# Mutations in a minibinder against a Rhodococcus DUF4254 protein

A cysteine lies among leucines and isoleucines on a helical, arginine-bordered surface of the target, a DUF4254 domain-containing protein from Rhodococcus. A 72-residue minibinder was modelled against this site. All structures and binding outcomes below were computed, and none was checked by experiment.

Target sequence: MNTNSTALDDQVRAVHQLVRTQLQILEIRYEHSTHPRAKRHIEADIRHVSERCDALERILDSRTSSATVSSSRAARLSDCIATIAASADRRSIVALEHVLAGQLTDRIRTLESLAITVGDRPLQQWARGLHSVGAA

Starting binder sequence: MSKEDKYFRMGLLALAILFEAGGDDDEEFDETIELAMSDDDIEEKMEKLYEKHGDELEKFFKALDEFEDEDD

In silico complex, binder last:
């Protein structure tokens, strides 16, 4: 039984799912924004999060085969977000983003810690880079 | 739908996000999604979820209170 390698893969999947959700919420905010300056800021955020999402997908492709069960739950969650968050007021969307950012931060810290424990130096360095960019 | 129901649905969405990311039991994820998407008055039905997941739900409602509507 290889519990550390499995736990590390689970954290990469968790971070990836949170980043996909982050991207979806940003896209909803972009569609609903009417101010040109705000749209430019949201668009920049979308680019940065999309690049992070692409990097995570490449990491997952190198580590695991695709899992259809994960795809099914992700689709259901995406539909729920599109239904509920798209019609939500700004205050509740900001609160949701705040909670999501906290969950993401915690998962990235766990990911880095596990990568250190198993000696996965490239993943450890990648996770550290996420902290630096997120802090900016 | 009442304003309170809309906030409860967003809290359930936050919980569903947590469950999907964690890979937790499909039953809890499905129950949360079904309640969030229902037309029912969800305030009464939240009691069971508060007993099991109150700490996680309160993260959302605490954030909601902290982000007051400051728009001029």
């Amino acid at each position: 039984m290889n519990t550390n390698s499995t736990a590390l893969d689970d954290q990469v999947r968790a971070v990836h799912q949170l980043v996909r959700t982050q991207l979806q919420i940003l896209e909803i905010r972009y569609e609903h924004s009417t101010h040109p300056r705000a749209k430019r800021h949201i668009e920049a955020d979308i680019r940065h999060v999309s690049e992070r999402c692409d990097a995570l997908e490449r990491i997952l492709d190198s580590r695991t085969s695709s899992a259809t069960v994960s795809s099914s739950r992700a689709a259901r969650l995406s539909d729920c977000i599109a239904t509920i968050a798209a019609s939500a007021d700004r205050r509740s969307i900001v609160a949701l983003e705040h909670v999501l950012a906290g969950q993401l931060t915690d998962r990235i810290r766990t990911l880095e810690s596990l990568a250190i424990t198993v000696g996965d130096r490239p993943l450890q360095q990648w996770a550290r880079g996420l902290h630096s960019v997120g802090a900016a | 739908m009442s304003k309170e129901d809309k906030y409860f649905r967003m809290g359930l969405l936050a919980l569903a996000i947590l469950f999907e990311a964690g890979g937790d039991d499909d039953e809890e994820f499905d129950e949360t999604i079904e309640l969030a998407m229902s037309d029912d008055d969800i305030e009464e039905k939240m009691e069971k979820l508060y007993e099991k997941h109150g700490d996680e739900l309160e993260k959302f409602f605490k954030a909601l209170d902290e982000f007051e509507d400051e728009d001029d």

Each variant was built on, and compared with, the best design so far, called the incumbent.

## 1. A63P

Binder A63, in helix 3, rested against target A95 and H98. Proline was predicted to impair binding. P63 made no lasting contact, and the salt bridge from binder D65 to target R91 disappeared. Proline lacks a backbone amide hydrogen and may have distorted the helix.

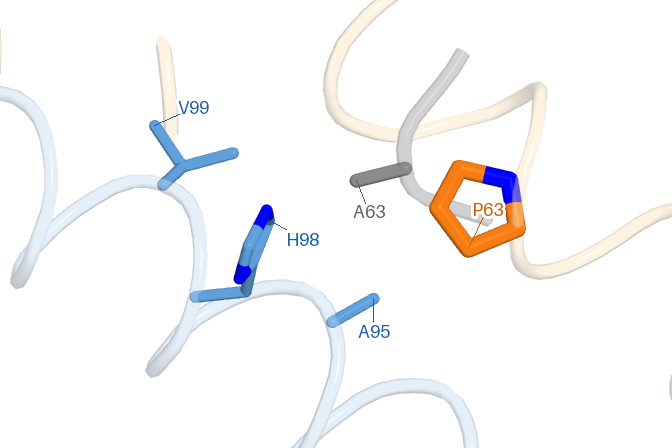
A63P beside target A95, H98 and V99, with the old side chain gray, the new one orange and target residues blue. Each close-up shows one of several predicted models, with close polar atoms joined by dashes; the description keeps to bonds found in a majority of the models.

## 2. A21L

In helix 1, binder A21 nestled against target A14 and L18. Predicted affinity decreased sharply with leucine, and the binder could not be placed reliably. The larger side chain may not have fitted the available space.

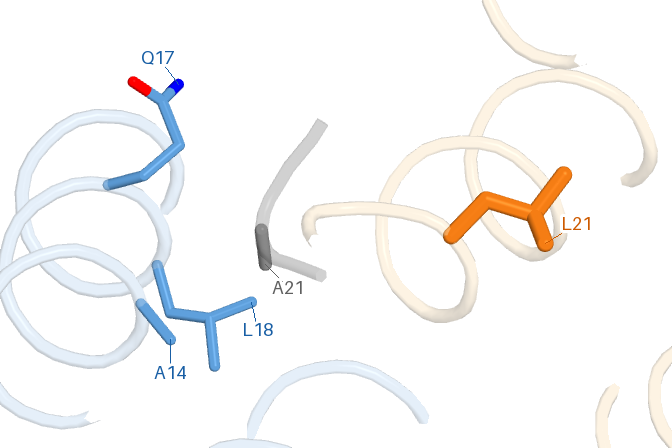
A21L laid onto the earlier design's pose, near target A14, Q17 and L18.

## 3. E20K

Binder E20, in helix 1, formed a salt bridge with target R73 and touched target Q17 and L77. Reversing its charge left predicted binding about the same, and the incumbent stayed. K20 hydrogen-bonded to target Q17 while binder D30 paired with target R73, possibly compensating for the lost bridge.

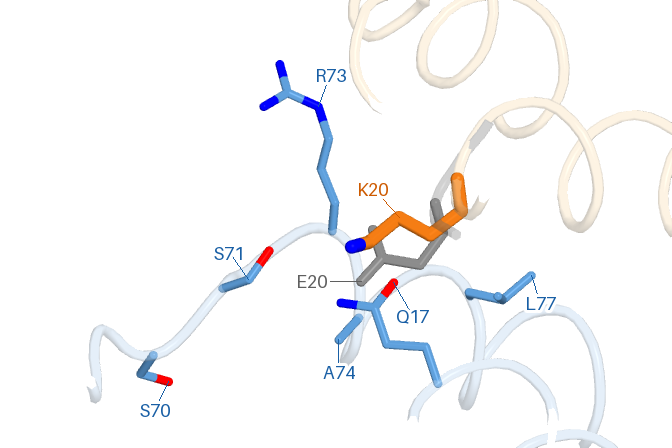
E20K with target Q17, R73, A74 and L77.

## 4. M10Y/D69E/D71E

Binder M10 reached from helix 1 into a pocket lined by target I84, A85, A88, S92, I93 and L96. In the binder's tail, D69 grazed target R91 and D71 had no steady partner. The predicted effect was strongly negative.

Y10 hydrogen-bonded to the backbone of target I84 but lost target A85, A88 and L96, and binder Y7 lost its contacts. E71 met target R91, while E69 was disengaged. A rigid, polar-tipped ring may suit this pocket less than flexible methionine, although M10Y was not tested alone.

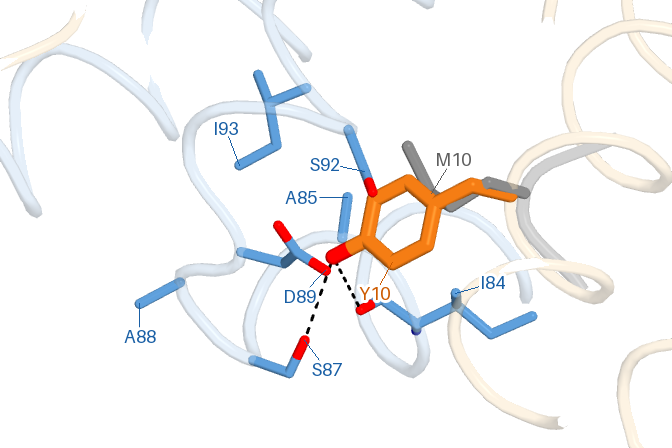
M10Y among target I84, A85, A88, S92 and I93.

## 5. K6I

Binder K6, early in helix 1, had no persistent contact with the target. Isoleucine was predicted to improve binding, and this variant became the incumbent. I6 lay against target S87 and A88, and the backbone of binder A14 gained a hydrogen bond to target Q103. The nonpolar side chain probably extended the packed surface next to binder M10.

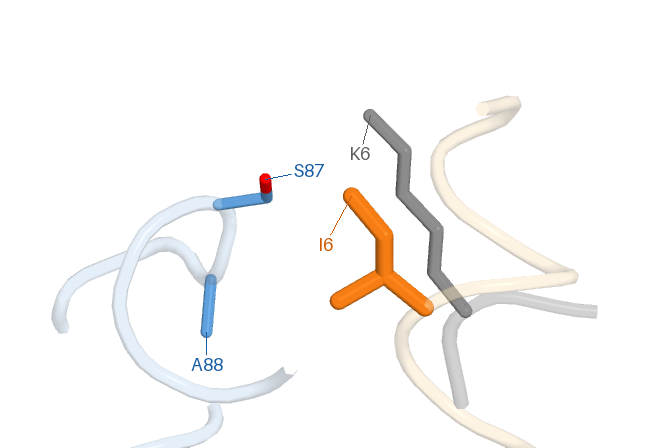
K6I beside target S87 and A88.

## 6. G22N

At the end of helix 1, binder G22 only brushed target R107. Asparagine was about equal by the score and was not kept. N22 hydrogen-bonded to that arginine, perhaps gaining little over the bonds both could make with water.

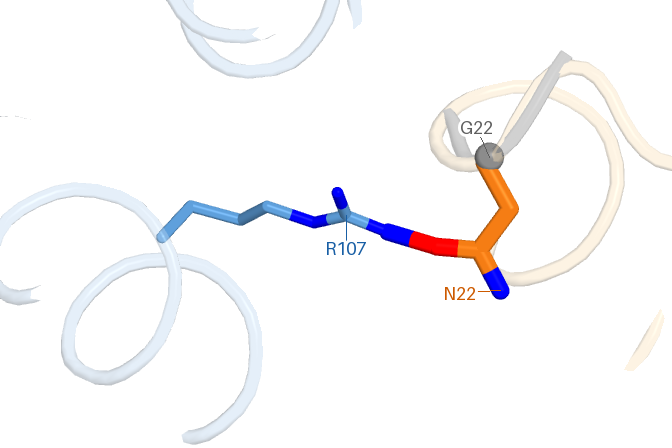
G22N next to target R107.

## 7. E20D

In the incumbent, binder E20 still paired with target R73 and touched target L77. Shortening it had a neutral predicted effect, so glutamate stayed. D20 preserved both interactions and hydrogen-bonded to target Q17. Together with E20K, this suggested a tolerant position.

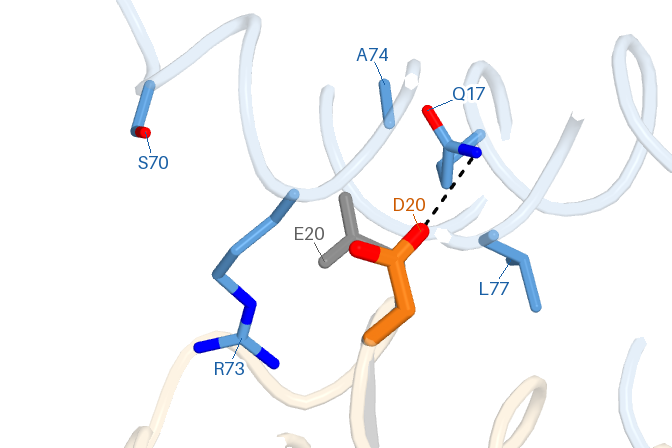
E20D with target Q17, R73 and L77.

## 8. D25E/M37K/F67D

Binder loop residue D25 skimmed target R73, M37 in helix 2 covered target C80 and T83, and F67 in the tail lay on target V94, A95 and H98. The variant was expected to be a weaker binder. E25 remained marginal, K37 kept only target C80, and D67 shifted to target R91. Replacing nonpolar packing with charges may have been costly, but no single mutation could be blamed.

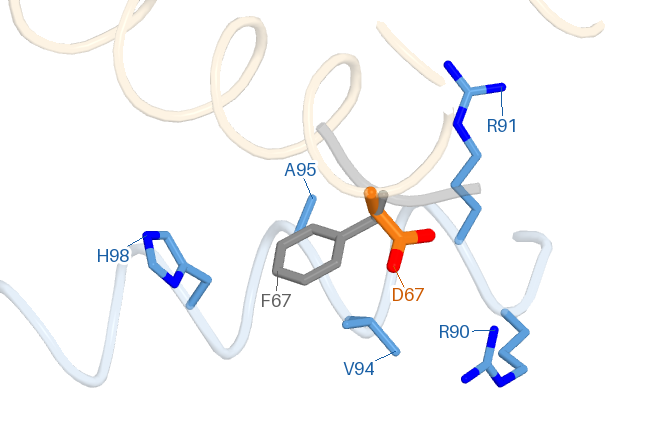
F67D near target R91, V94, A95 and H98.

## 9. F67E

Here binder F67, which contacted target V94, A95 and H98, was mutated alone. Predicted affinity hardly changed, and the incumbent was retained. E67 lay along target R91 and V94. The aromatic ring thus seemed dispensable, and the preceding loss may have come from the shorter aspartate or its companion mutations.

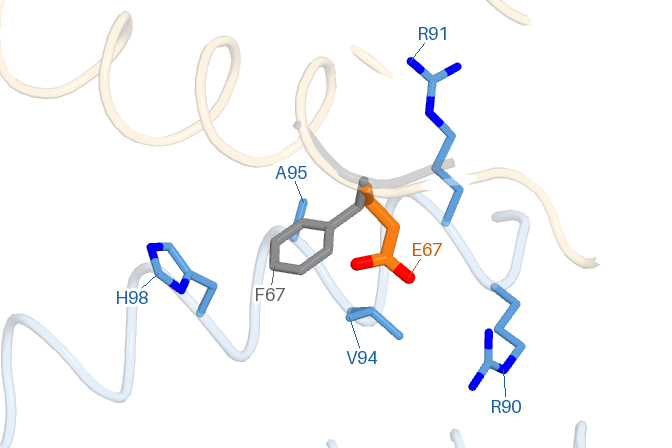
F67E near target R91, V94, A95 and H98.

## 10. I17L/F29L/A36P

Binder I17, in helix 1, contacted target T21, L77 and L96. In helix 2, F29 leaned on target R73 and L77, and A36 lightly touched target C80 and I84. The variant was far inferior by the score and yielded no dependable binding geometry. Proline may have disrupted helix 2, or the leucines may have fitted poorly around target L77; these causes could not be separated.

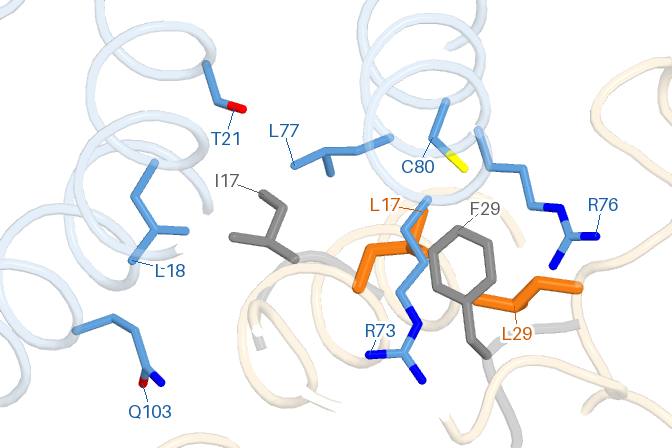
I17L and F29L with target T21, R73, L77 and C80.

## 11. M10T/A16N/L18T

Along binder helix 1, M10 filled the pocket around target I84, I93 and L96, A16 grazed target L77, and L18 met target Q103. The mutations were predicted to impair binding severely. The binder adopted a different pose, with T10 just reaching target Q22 and neither N16 nor T18 engaged. Together, the polar replacements probably eroded the hydrophobic surface that positioned the helix.

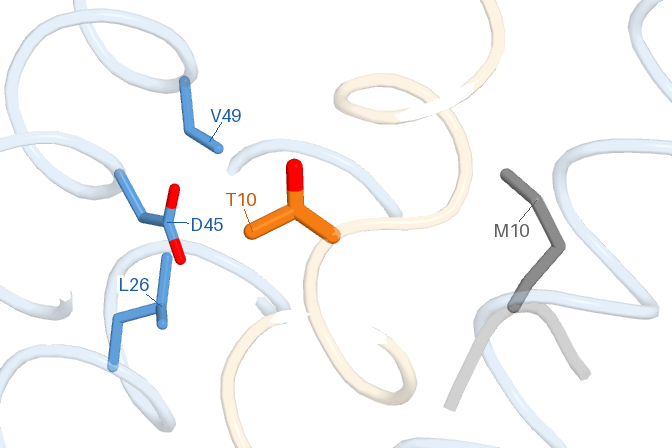
M10T with the old binder laid onto the new pose, near target L26, D45 and V49.

## 12. Y7F/R9Q/K59R

In binder helix 1, Y7 hydrogen-bonded to target D89 and touched target S92, while R9 rested on target I84. K59, in helix 3, scarcely reached target V99. Predicted affinity decreased greatly.

F7, lacking the hydroxyl, lost the hydrogen bond and most of its packing, and binder A14 lost its bond to target Q103. Q9 and R59 kept their predecessors' contacts. These modest changes did not clearly explain so large a drop.

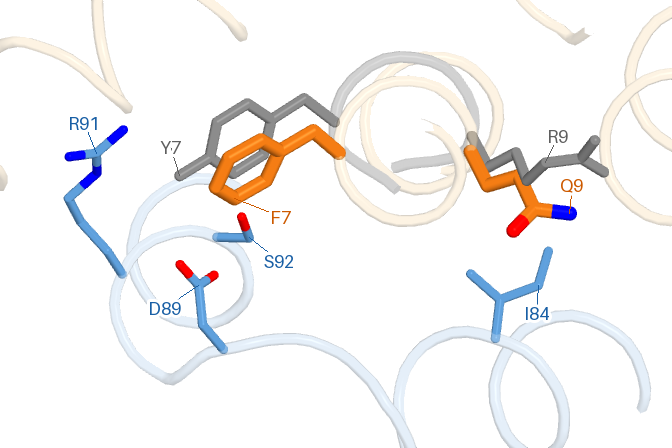
Y7F and R9Q with target I84, D89, R91 and S92.

## 13. L18I/E20L/E58N

In helix 1, binder L18 touched target Q103, and E20 bridged to target R73 and contacted target L77. Binder E58, in helix 3, had no regular partner. The predicted effect was positive, and all three mutations passed into the new incumbent.

I18 reached target V99 as well as Q103, L20 made only glancing contacts, and N58 stayed free. Binder A14, I17 and A21 gained packing against target V99, L100 and Q103, respectively. Closer nonpolar packing along helix 1 may have outweighed the loss of the salt bridge and of backbone hydrogen bonds to target R73 and Q103, though the gain could be assigned only to the set.

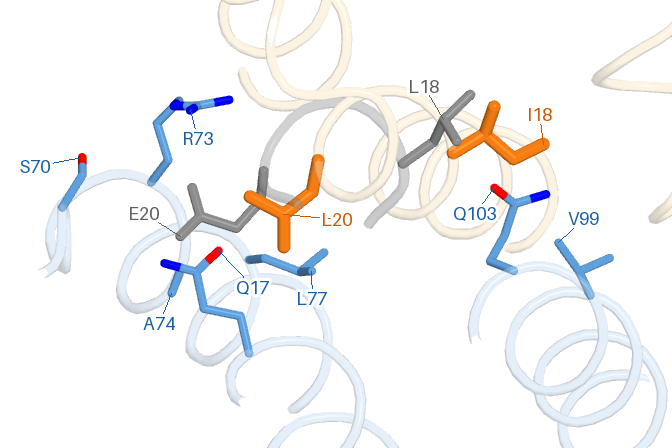
E20L and L18I with target Q17, R73, L77, V99 and Q103.

## 14. E34D

Binder E34, in helix 2, made slight contact with target R76. Aspartate was expected to bind about equally well and was not carried forward. D34 formed a salt bridge with that arginine, but the cost of shedding water may have offset the attraction.

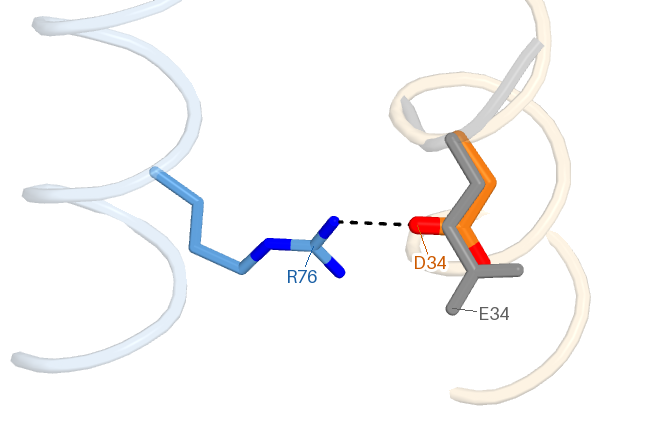
E34D beside target R76.

## 15. Y7E/E70A/D72N

Binder Y7 hydrogen-bonded to target D89 and lay against target S92. In the tail, E70 formed a salt bridge with target R90, which D72 brushed. The variant was level by the score, and the incumbent stood.

E7 placed its negative charge close to target D89, A70 and N72 were disengaged, and binder D65 lost its bridge to target R91. The contacts did not explain this tolerance, which argued against blaming variant 12 on the lost Y7 hydrogen bond alone.

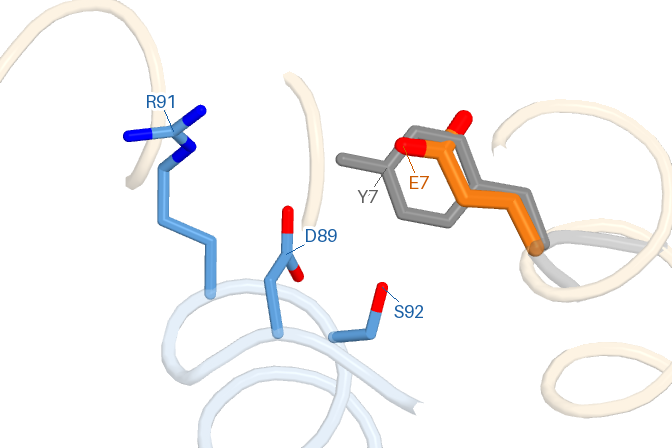
Y7E near target D89, R91 and S92.

## 16. K59V

From helix 3, binder K59 loosely approached target H98, V99 and Q103. Valine left predicted affinity essentially unchanged and was not adopted. V59 and binder F60 both settled against target V99, but F60 left target S92, possibly an even trade.

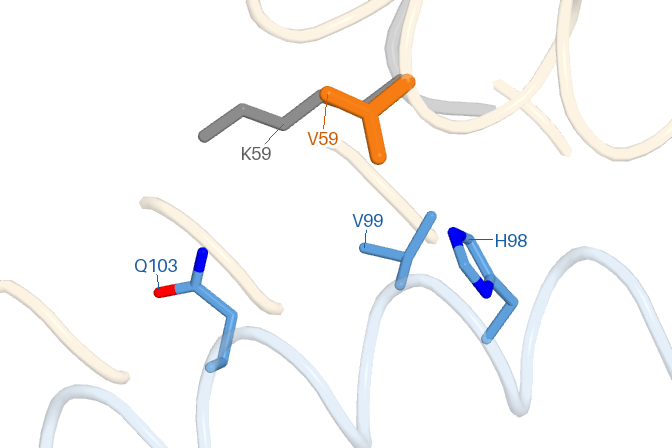
K59V with target H98, V99 and Q103.

## The final design and what the target favors

The best design was variant 13, which carried K6I/L18I/E20L/E58N. It was predicted to bind better than the start, with a confidently modelled interface.

Final binder sequence: MSKEDIYFRMGLLALAIIFLAGGDDDEEFDETIELAMSDDDIEEKMEKLYEKHGDELNKFFKALDEFEDEDD

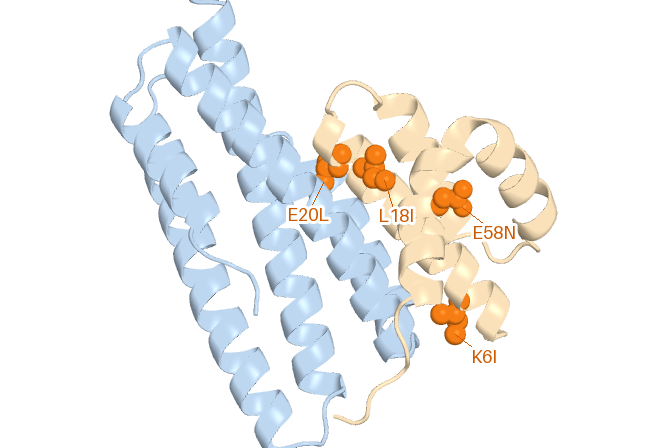
The final complex, with the target pale blue, the binder pale orange and side chains that differ from the start as orange spheres.

The predictions favored a continuous nonpolar face on binder helix 1: I6 against target S87 and A88, flexible M10 among target I84, I93 and L96, L13 over target C80 and I81, and I17 and I18 across target L77, V99 and L100. Position 21 did much better with small alanine than with leucine. Binder F29, I33 and M37 covered the region around target L77 and C80, while binder F60, A63 and L64 surrounded target A95. Most of these positions were not varied individually.

Polar contacts at the rim appeared more negotiable. Binder position 20 accepted either charge, position 67 accepted glutamate, and new bonds to target R76 or R107 brought no clear predicted gain. The predictions argued against proline in the contacting helices, against bulk at position 21 and, on the evidence of combined mutations only, against polar replacements for M10 and the other nonpolar residues of helix 1.